# Side-chain substitutions in an antibody Fv modelled against a bacterial acetyltransferase

The target was a bacterial protein of the GNAT acetyltransferase family. Its site comprised a helical face and the neighbouring strands and loops.

Target sequence: MITYRSEKEIDLEVFVDLYRRSTLGERRPVDDLSTMAAMLRHSDVLITAWDGDLLVGLARSLTDYAYVAYLADLAVDAAYQRRGIGRELVRLTRAALAPSCHPHPAGSPESQ

Starting antibody Fv: VH: EVKLVESGGGLVQPGGSLKLSCATSGFTFSNDAMYWVRQNSEKRLEWVAFINSDGSEKFYADIVKGRFTISRDNAKNTLYLQMSRLKSEDTAMYYCTRADRRKKFGPFGQGPMSDWGQGTLVTVSA VL: DIQMTQTTSSLSASLGDRVTISCRASQDIEEYLNWYQQKPDGTVKLLIFYTIILNSGVPSRFSGSGSGTDYSLTISNLEQEDIATYFCQQGYSKSLTFGGGTKLEIL

Here is the predicted structure of the unmutated complex.
């Protein structure tokens, strides 16, 4: 059973570990923990997906809460691909930003 | 730690008036919308009123429209409900509730009632 | 107004059980459905919002599902602290409405 949350209450180690288990691990500074901590701290909308206590997906967005939003990262654990987790994370992100904002993806096809 | 503390409830005769207050702390009050919700003796929950973060938008349940006024004082971190022309049907526990702006999942920018006070009892009885 | 119906008003179960509480809307509410827990002392907490998102601090044994007019709250591995009344609430319209509640007792 996959569960979803909309809070930033996750440990930096758990956050970084998901990036390493996803295709984003090679395209984000996963070994620069100060940068990774800043990314987590400054995320405006963070939707997370969990299998029990294991973080298996996230969508991280920046927004002015008024007009624009930017979907910076969409990360899904490689072993959890093709279960619709990425699609659900995007759907929840859009709902979190409606009616005022439209997310703009970070934009690499691999981030899917 | 989020705290919402309602006050101003009591016993009042039909046709009377009361003003409820909700003192808030533990969050930036001016960022969030707020609700009043009531629970009657049959334990049914009923939304009463909504006010957005700067007080520019207010919505009321039809059953209270014209009799109740929601307001807020952001400098004092306090939410209010002015109740007038009270009826026996208004007898309920009145809850102050917070709509955390980070949990806005609604088509008009409204969100769930993320935090609730303990309530203040209003009894309207002849 | 959108009517929210919880047909089961009272439910009994044993510790460790899995229970499902149903909620039906009188029209499509597009997954704008929230669940609240009211403890016997009157304390109310948000459990789940937008059908499936767990609120901060809510254990993963709580989960939500549904779409359209039909929604459910599932509680797995019941614990003593889960004794409460559970309310659904639609946030689709400006006129917010709650279900009648389902009281859960643990035998």
């Amino acid at each position: 059973m996959i569960t979803y949350r909309s809070e930033k209450e996750i440990d930096l180690e758990v956050f970084v570990d998901l990036y390493r288990r996803s295709t984003l691990g090679e395209r984000r500074p996963v070994d620069d923990l100060s940068t990774m901590a800043a990314m987590l701290r400054h995320s405006d909308v963070l939707i997370t997906a969990w299998d029990g206590d294991l973080l298996v997906g996230l969508a991280r967005s920046l927004t002015d809460y008024a007009y624009v939003a930017y979907l910076a990262d969409l990360a899904v654990d490689a072993a959890y691909q093709r279960r619709g987790i990425g699609r659900e994370l995007v759907r929840l992100t859009r709902a979190a930003l409606a009616p005022s904002c439209h997310p703009h993806p970070a934009g690499s096809p691999e981030s899917q | 730690e989020v705290k919402l503390v309602e006050s101003g409830g009591g016993l009042v005769q039909p046709g009377g008036s009361l003003k409820l207050s909700c003192a808030t702390s533990g969050f930036t009050f001016s960022n969030d919308a707020m609700y009043w919700v009531r629970q009657n003796s049959e334990k049914r929950l009923e939304w009463v009123a909504f006010i957005n973060s700067d007080g520019s938008e207010k919505f009321y349940a039809d059953i209270v429209k014209g009799r109740f006024t929601i307001s807020r004082d952001n400098a004092k971190n306090t939410l209010y409900l002015q109740m007038s022309r009270l009826k026996s049907e208004d007898t309920a526990m009145y809850y102050c509730t917070r709509a955390d702006r980070r949990k806005k999942f609604g088509p008009f920018g409204q969100g769930p009632m993320s935090d609730w006070g303990q309530g203040t009892l209003v009894t309207v009885s002849a | 107004d959108i009517q929210m119906t919880q047909t089961t008003s009272s439910l009994s179960a044993s510790l460790g059980d899995r229970v499902t509480i149903s909620c039906r809307a009188s029209q499509d509410i597009e997954e704008y459905l929230n669940w609240y827990q009211q403890k016997p002392d009157g304390t109310v907490k948000l459990l789940i919002f937008y059908t499936i998102i767990l609120n901060s601090g809510v254990p993963s044994r709580f989960s939500g599902s549904g779409s359209g007019t039909d929604y459910s709250l599932t509680i797995s591995n019941l614990e003593q602290e889960d004794i409460a009344t559970y309310f659904c609430q639609q946030g689709y319209s400006k006129s917010l409405t709650f279900g009648g509640g389902t009281k859960l007792e643990i035998l």

Residues are numbered sequentially along each chain, not by an antibody convention. Antibody residues are labelled heavy or light, and all others belong to the target. Every structure and outcome described here was a model prediction, not an experimental result.

Initially, light CDR-L2 lay across the target's Tyr4 to Ser6 and its helix from Glu88 to Ala95, while heavy CDR-H3 reached Tyr65, Ala95 and Ala96. Each design was built from, and compared with, the best so far, called the baseline.

## 1. Light Tyr50

Lysine in place of light Tyr50, in CDR-L2, left the antibody a much weaker predicted binder. The tyrosine had hydrogen-bonded to the target's Arg91 and packed against Leu92 and Ala95, whereas the variant had no reliable pose. Removing the ring from a nonpolar patch and placing a positive charge near an arginine may both have been costly.

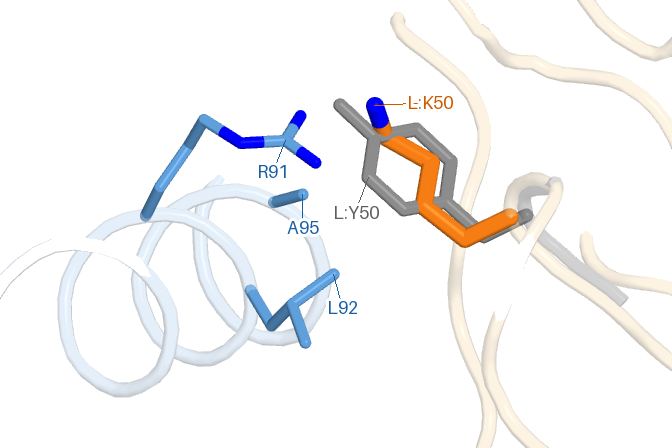
Lysine in place of light Tyr50 near Arg91, Leu92 and Ala95, with the old side chain gray, the new one orange and target residues blue. These views use one predicted model apiece and draw its polar contacts as dashes; the text counts only contacts that most of the models share.

## 2. Heavy Lys104 and light Tyr50

In our computational screen, arginine in place of heavy Lys104, together with isoleucine in place of light Tyr50, was predicted to weaken binding greatly. The CDR-H3 lysine had only grazed the target's Ala95 and Ala96. Isoleucine offered neither the tyrosine's ring nor its hydroxyl, making it a plausible cause, but no dependable pose emerged and the two effects could not be separated.

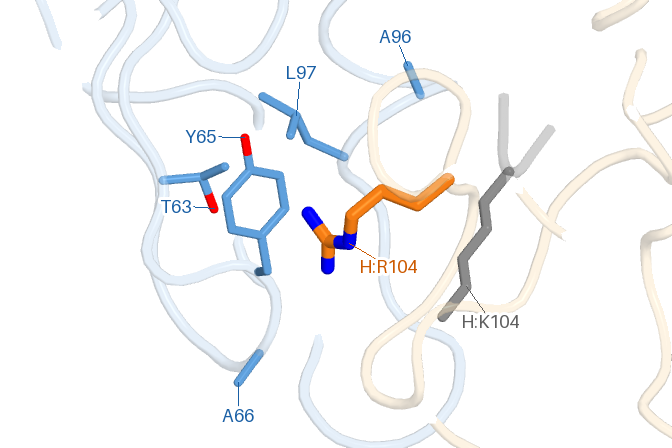
Arginine in place of heavy Lys104, with target Thr63, Tyr65, Ala66, Ala96 and Leu97.

## 3. Heavy Pro107 and Phe108

A design with leucine in place of heavy Pro107 and tyrosine in place of heavy Phe108 was built from the baseline. Its predicted binding was about the same. Neither original CDR-H3 residue had held a lasting target contact. The pose shifted and the leucine brushed the target's Pro99, but the tyrosine found no steady partner.

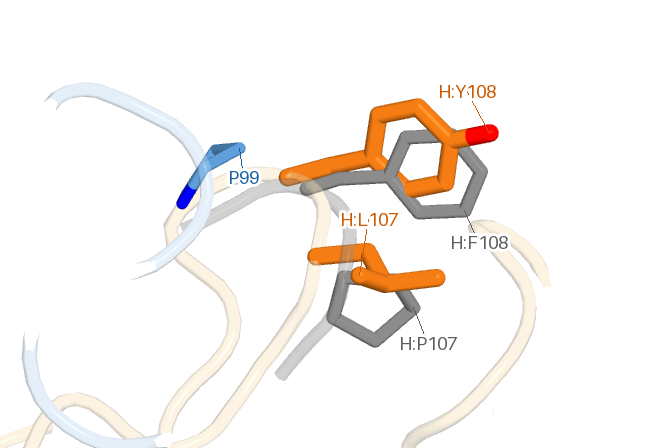
Leucine and tyrosine in place of heavy Pro107 and Phe108, with target Pro99.

## 4. Heavy Pro107

Leucine in place of heavy Pro107, on its own, left an equally good predicted binder. Again the pose moved and the leucine made only glancing contact with the target's Pro99. Extra hydrophobic surface at this edge of the interface apparently had too little to bury against.

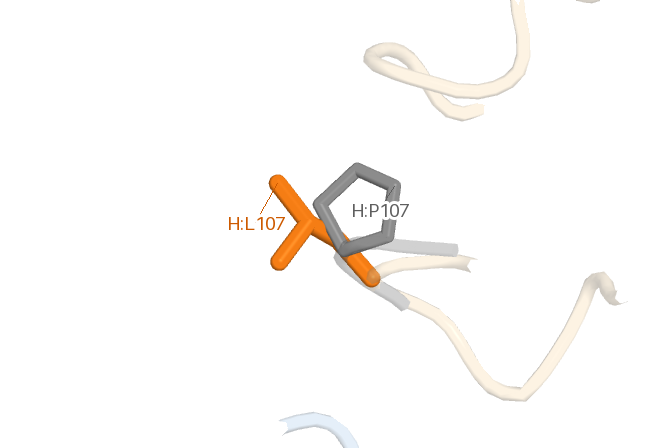
Leucine in place of heavy Pro107, with no target residue near enough to be drawn.

## 5. Heavy Phe105

Leucine in place of heavy Phe105 was predicted to weaken binding. This CDR-H3 phenylalanine had rested on the target's Ala95 and Ala96, and the variant could not be placed with confidence. Alanines leave a helix surface shallow and open, which a broad ring probably covered better than a smaller, branched side chain.

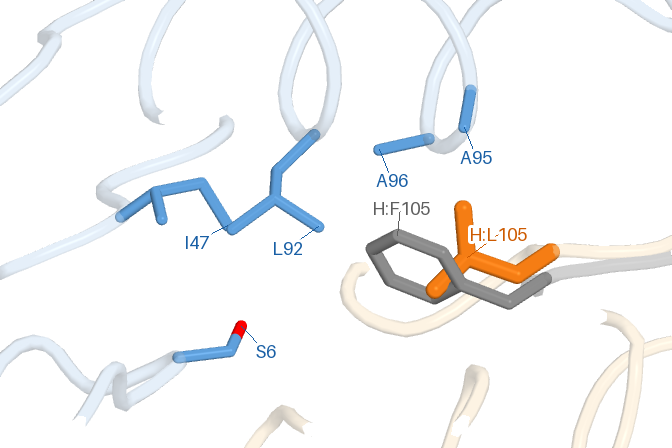
Leucine in place of heavy Phe105, with target Ser6, Ile47, Leu92, Ala95 and Ala96.

## 6. Light Ile53 and Leu54

The next design carried proline in place of light Ile53 and tyrosine in place of light Leu54. It was by far the weaker predicted binder and lacked a credible pose. In CDR-L2, the isoleucine had packed against the target's Arg5, Ser6 and Leu92. The leucine had lain against Arg5 while its main chain hydrogen-bonded to that of Tyr4. A constrained backbone, a bulkier side chain or both could have disturbed this pairing.

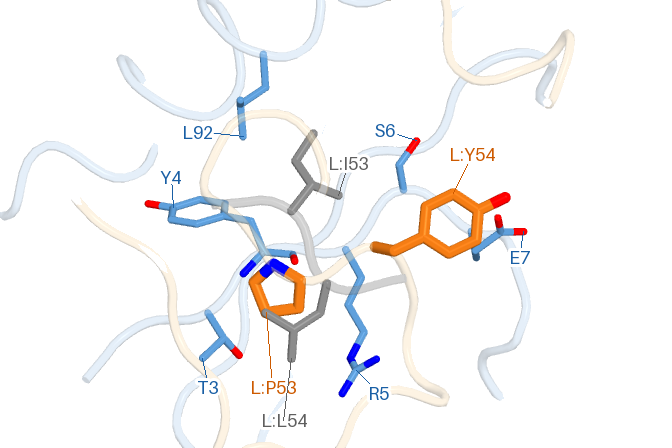
Proline and tyrosine in place of light Ile53 and Leu54, overlaid on the earlier pose, with target Thr3 to Glu7 and Leu92.

## 7. Light Ile53

Proline in place of light Ile53, alone, left predicted binding about unchanged. In a shifted pose it kept the target's Leu92 and exchanged Arg5 and Ser6 for Tyr4. Light Ile52 lost Glu88 and Leu92, but heavy Arg102 and Lys104 engaged Tyr65 and heavy Lys103 reached Ser6, perhaps in compensation. The previous design's loss therefore seemed to stem from light Tyr54 or from the combination.

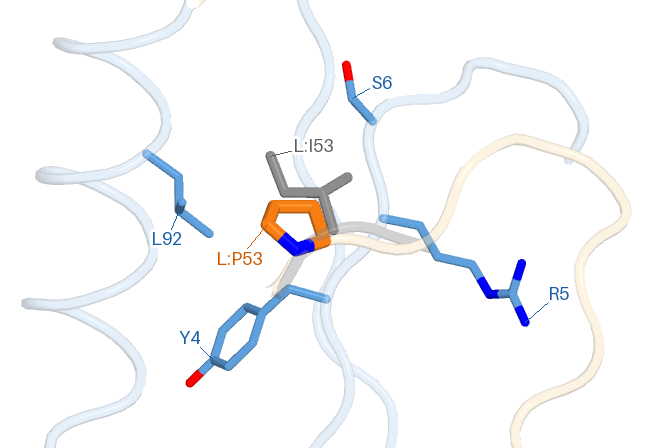
Proline in place of light Ile53, with target Tyr4, Arg5, Ser6 and Leu92.

## 8. Light Ile52

In our screen, valine in place of light Ile52 was predicted to strengthen binding, and this design became the baseline. The isoleucine had touched the target's Tyr4, Glu88 and Leu92, whereas valine retained only Leu92. Lost contacts alone did not explain the gain. Because the pose shifted, the shorter side chain may have let CDR-L2 settle more comfortably.

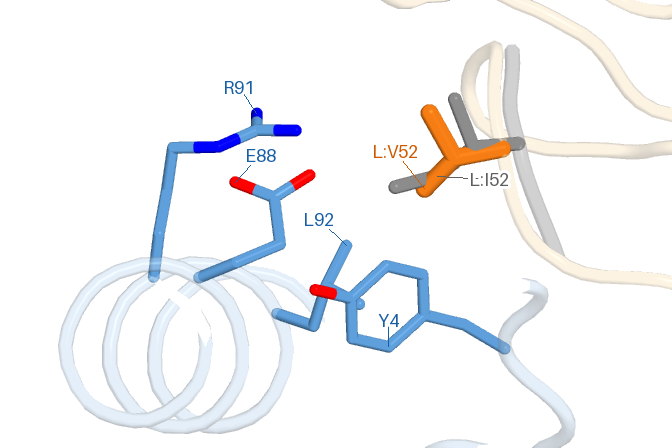
Valine in place of light Ile52, with target Tyr4, Glu88, Arg91 and Leu92.

## 9. Light Leu54

A variant with isoleucine in place of light Leu54 was built from the new baseline and was predicted to bind about as well. Both isomers packed on the target's Thr3 and Arg5 and kept the main-chain bond to Tyr4, suggesting that branching mattered little. Elsewhere, heavy Arg101 regained Tyr65 and light Phe49 regained Ser6, while light Ser63 lost Met1.

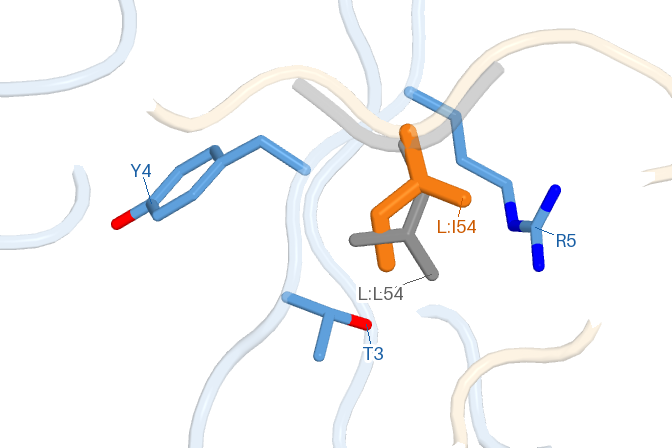
Isoleucine in place of light Leu54, with target Thr3, Tyr4 and Arg5.

## 10. Light Tyr50

Alanine in place of light Tyr50 left a weaker predicted binder. Its backbone hydrogen-bonded to the target's Arg91, but the ring's packing on Arg91, Leu92 and Ala95 disappeared. New contacts from light Glu31 to Arg91, light Ile53 to Tyr4 and light Ser56 to Glu7 did not make up the difference. Alongside the lysine and isoleucine designs, this suggested that aromatic packing was the tyrosine's main contribution.

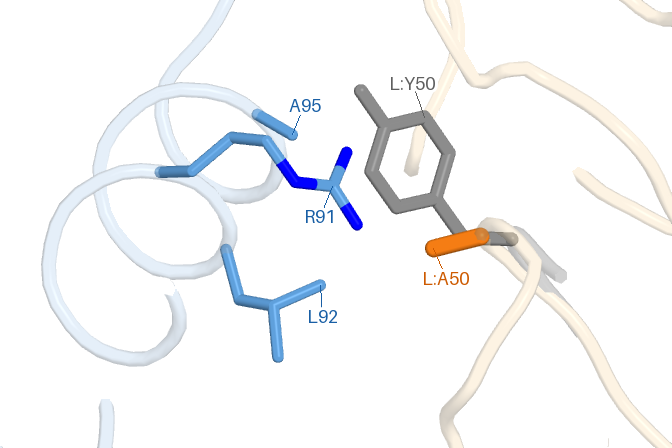
Alanine in place of light Tyr50, with target Arg91, Leu92 and Ala95.

## 11. Light Leu54 and Ser56

Phenylalanine in place of light Leu54, with glutamine in place of light Ser56, was predicted to weaken binding. The phenylalanine preserved the leucine's contacts, but the glutamine hydrogen-bonded to the target's Glu9, where serine had bonded to Glu7. The pose shifted, light Asn55 lost its backbone bond to Arg5 and light Ser63 left Met1, although heavy Arg101 and light Phe49 recovered Tyr65 and Ser6. Either larger side chain might have displaced the loop.

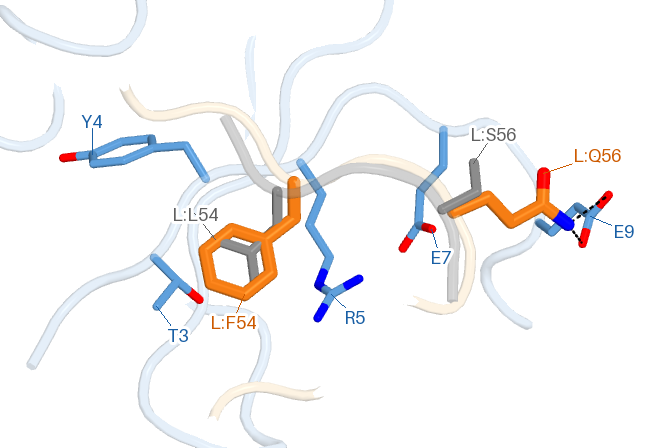
Phenylalanine and glutamine in place of light Leu54 and Ser56, with target Thr3, Tyr4, Arg5, Glu7 and Glu9.

## 12. Light Ile53

The design with methionine in place of light Ile53 was, by prediction, neither stronger nor weaker than the baseline. Methionine kept the target's Arg5, Ser6 and Leu92 and extended to Tyr4 and Ile47. The cost of ordering a flexible side chain may have offset its wider reach.

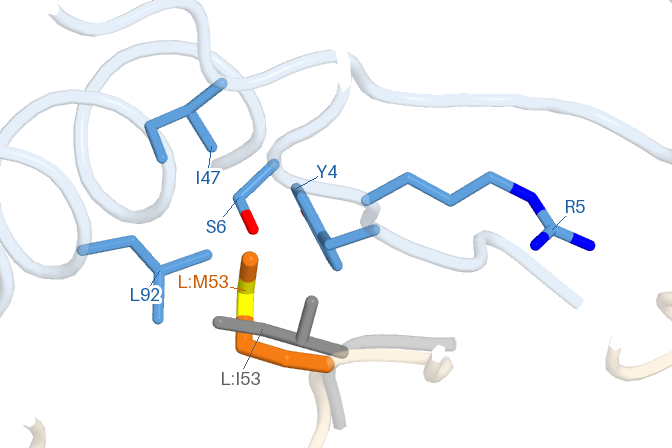
Methionine in place of light Ile53, with target Tyr4, Arg5, Ser6, Ile47 and Leu92.

## 13. Heavy Lys104 and light Ser56

Proline in place of heavy Lys104 and glycine in place of light Ser56 left a stronger predicted binder, and both were carried forward. Where lysine had skimmed the target's Ala95 and Ala96, proline packed against Val45 and Ala96. Glycine bonded to Glu7 through its backbone, replacing the serine's hydrogen bond. Heavy Arg101 and light Phe49 regained Tyr65 and Ser6, while light Leu54 lost Thr3. A compact ring plausibly suited the nonpolar patch, and glycine may have eased the approach to Glu7, but neither was tested alone.

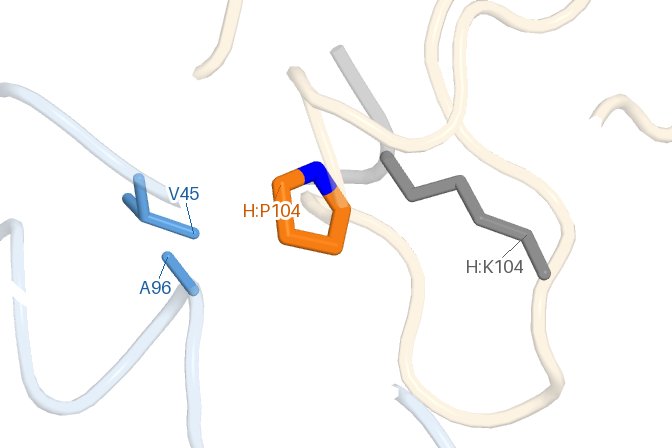
Proline in place of heavy Lys104, with target Val45 and Ala96.

## 14. Heavy Gly106

In the screen, asparagine in place of heavy Gly106 was predicted to weaken binding greatly. Both residues made only marginal contact with the target's Pro99, so local contacts did not account for the loss. Light Gly56 also lost its backbone bond to Glu7. CDR-H3 may have needed a conformation readily available only to glycine.

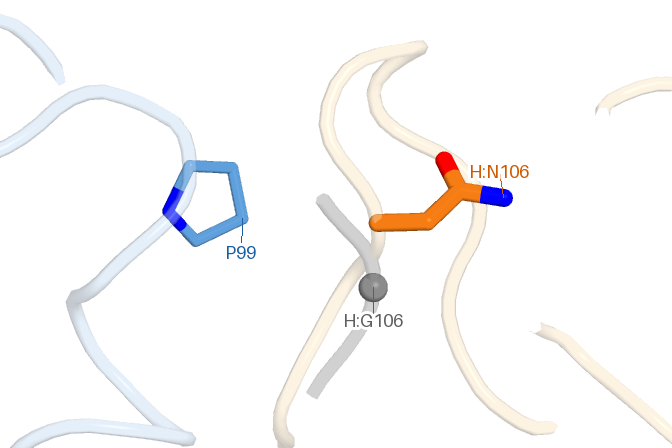
Asparagine in place of heavy Gly106, with target Pro99.

## 15. Heavy Phe105

A variant with tryptophan in place of heavy Phe105 was the stronger predicted binder and became the baseline. Tryptophan retained the target's Ala95 and Ala96, added Ser6, Ile47 and Leu92, and hydrogen-bonded to the Leu92 backbone. The indole, with its larger surface and NH donor, appeared to bridge helix and strand. This agreed with the predicted loss on shrinking the residue to leucine.

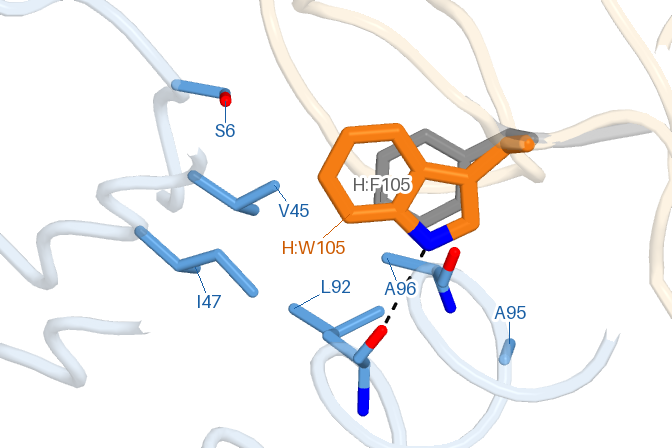
Tryptophan in place of heavy Phe105, with target Ser6, Val45, Ile47, Leu92, Ala95 and Ala96.

## 16. Light Ile53

Threonine in place of light Ile53 left a much weaker predicted binder, with no trustworthy pose. The isoleucine had packed against the target's Arg5 and Leu92. Since nonpolar proline and methionine had been tolerated, albeit on earlier baselines, a hydroxyl was probably unsuited to this hydrophobic contact.

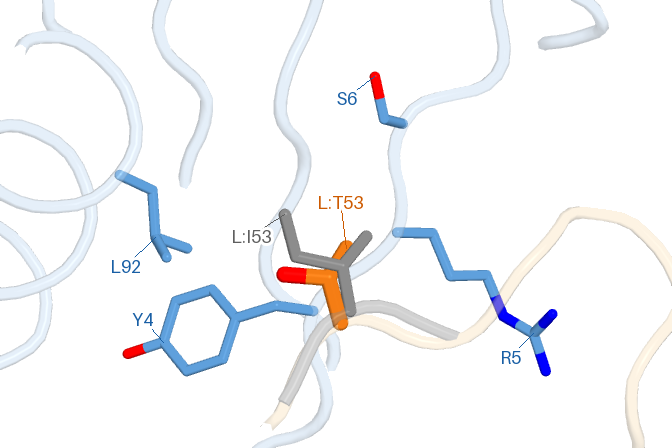
Threonine in place of light Ile53, overlaid on the earlier pose, with target Tyr4, Arg5, Ser6 and Leu92.

## The best design and the target's preferences

Design 15 was the best overall, combining light Val52 and Gly56 with heavy Pro104 and Trp105. Its interface was modelled confidently, and it was predicted to bind far better than the starting antibody.

Best design: VH: EVKLVESGGGLVQPGGSLKLSCATSGFTFSNDAMYWVRQNSEKRLEWVAFINSDGSEKFYADIVKGRFTISRDNAKNTLYLQMSRLKSEDTAMYYCTRADRRKPWGPFGQGPMSDWGQGTLVTVSA VL: DIQMTQTTSSLSASLGDRVTISCRASQDIEEYLNWYQQKPDGTVKLLIFYTVILNGGVPSRFSGSGSGTDYSLTISNLEQEDIATYFCQQGYSKSLTFGGGTKLEIL

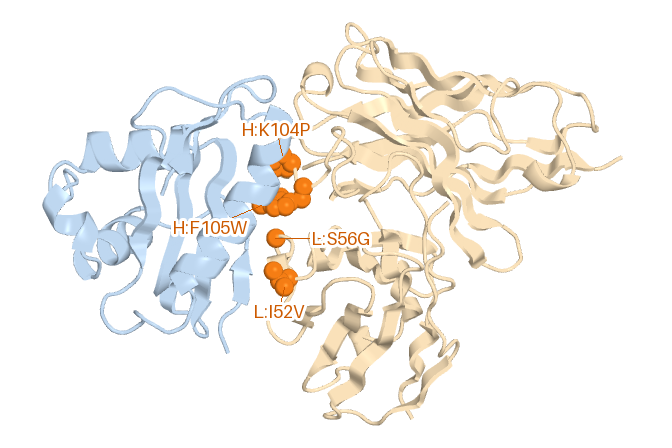
The whole final complex, with the target pale blue, the antibody pale orange and side chains differing from the start as orange spheres.

The predictions favored covering the target's Leu92, Ala95 and Ala96 with two aromatic residues, heavy Trp105 and light Tyr50, the latter retaining its packing but not its Arg91 bond. Around Leu92, they favored a small valine at light 52 and a nonpolar residue at light 53. Heavy Pro104, against Val45 and Ala96, was favored as a pair with light Gly56.

Along the target's Tyr4 to Glu7, the modelled interface relied on backbone hydrogen bonds from light Leu54, Asn55, Gly56 and Val58, with leucine or isoleucine acceptable at light 54. Heavy Lys103 formed a salt bridge with Glu7 and heavy Arg101 packed on Tyr65, though neither was varied.

The predictions disfavored losing either aromatic ring, placing polar threonine at light 53 and replacing heavy Gly106 with asparagine. Aromatic residues at light 54 also fared poorly, although they appeared only in paired substitutions. Changes at heavy 107 and 108, or added reach at light 53, brought no predicted benefit.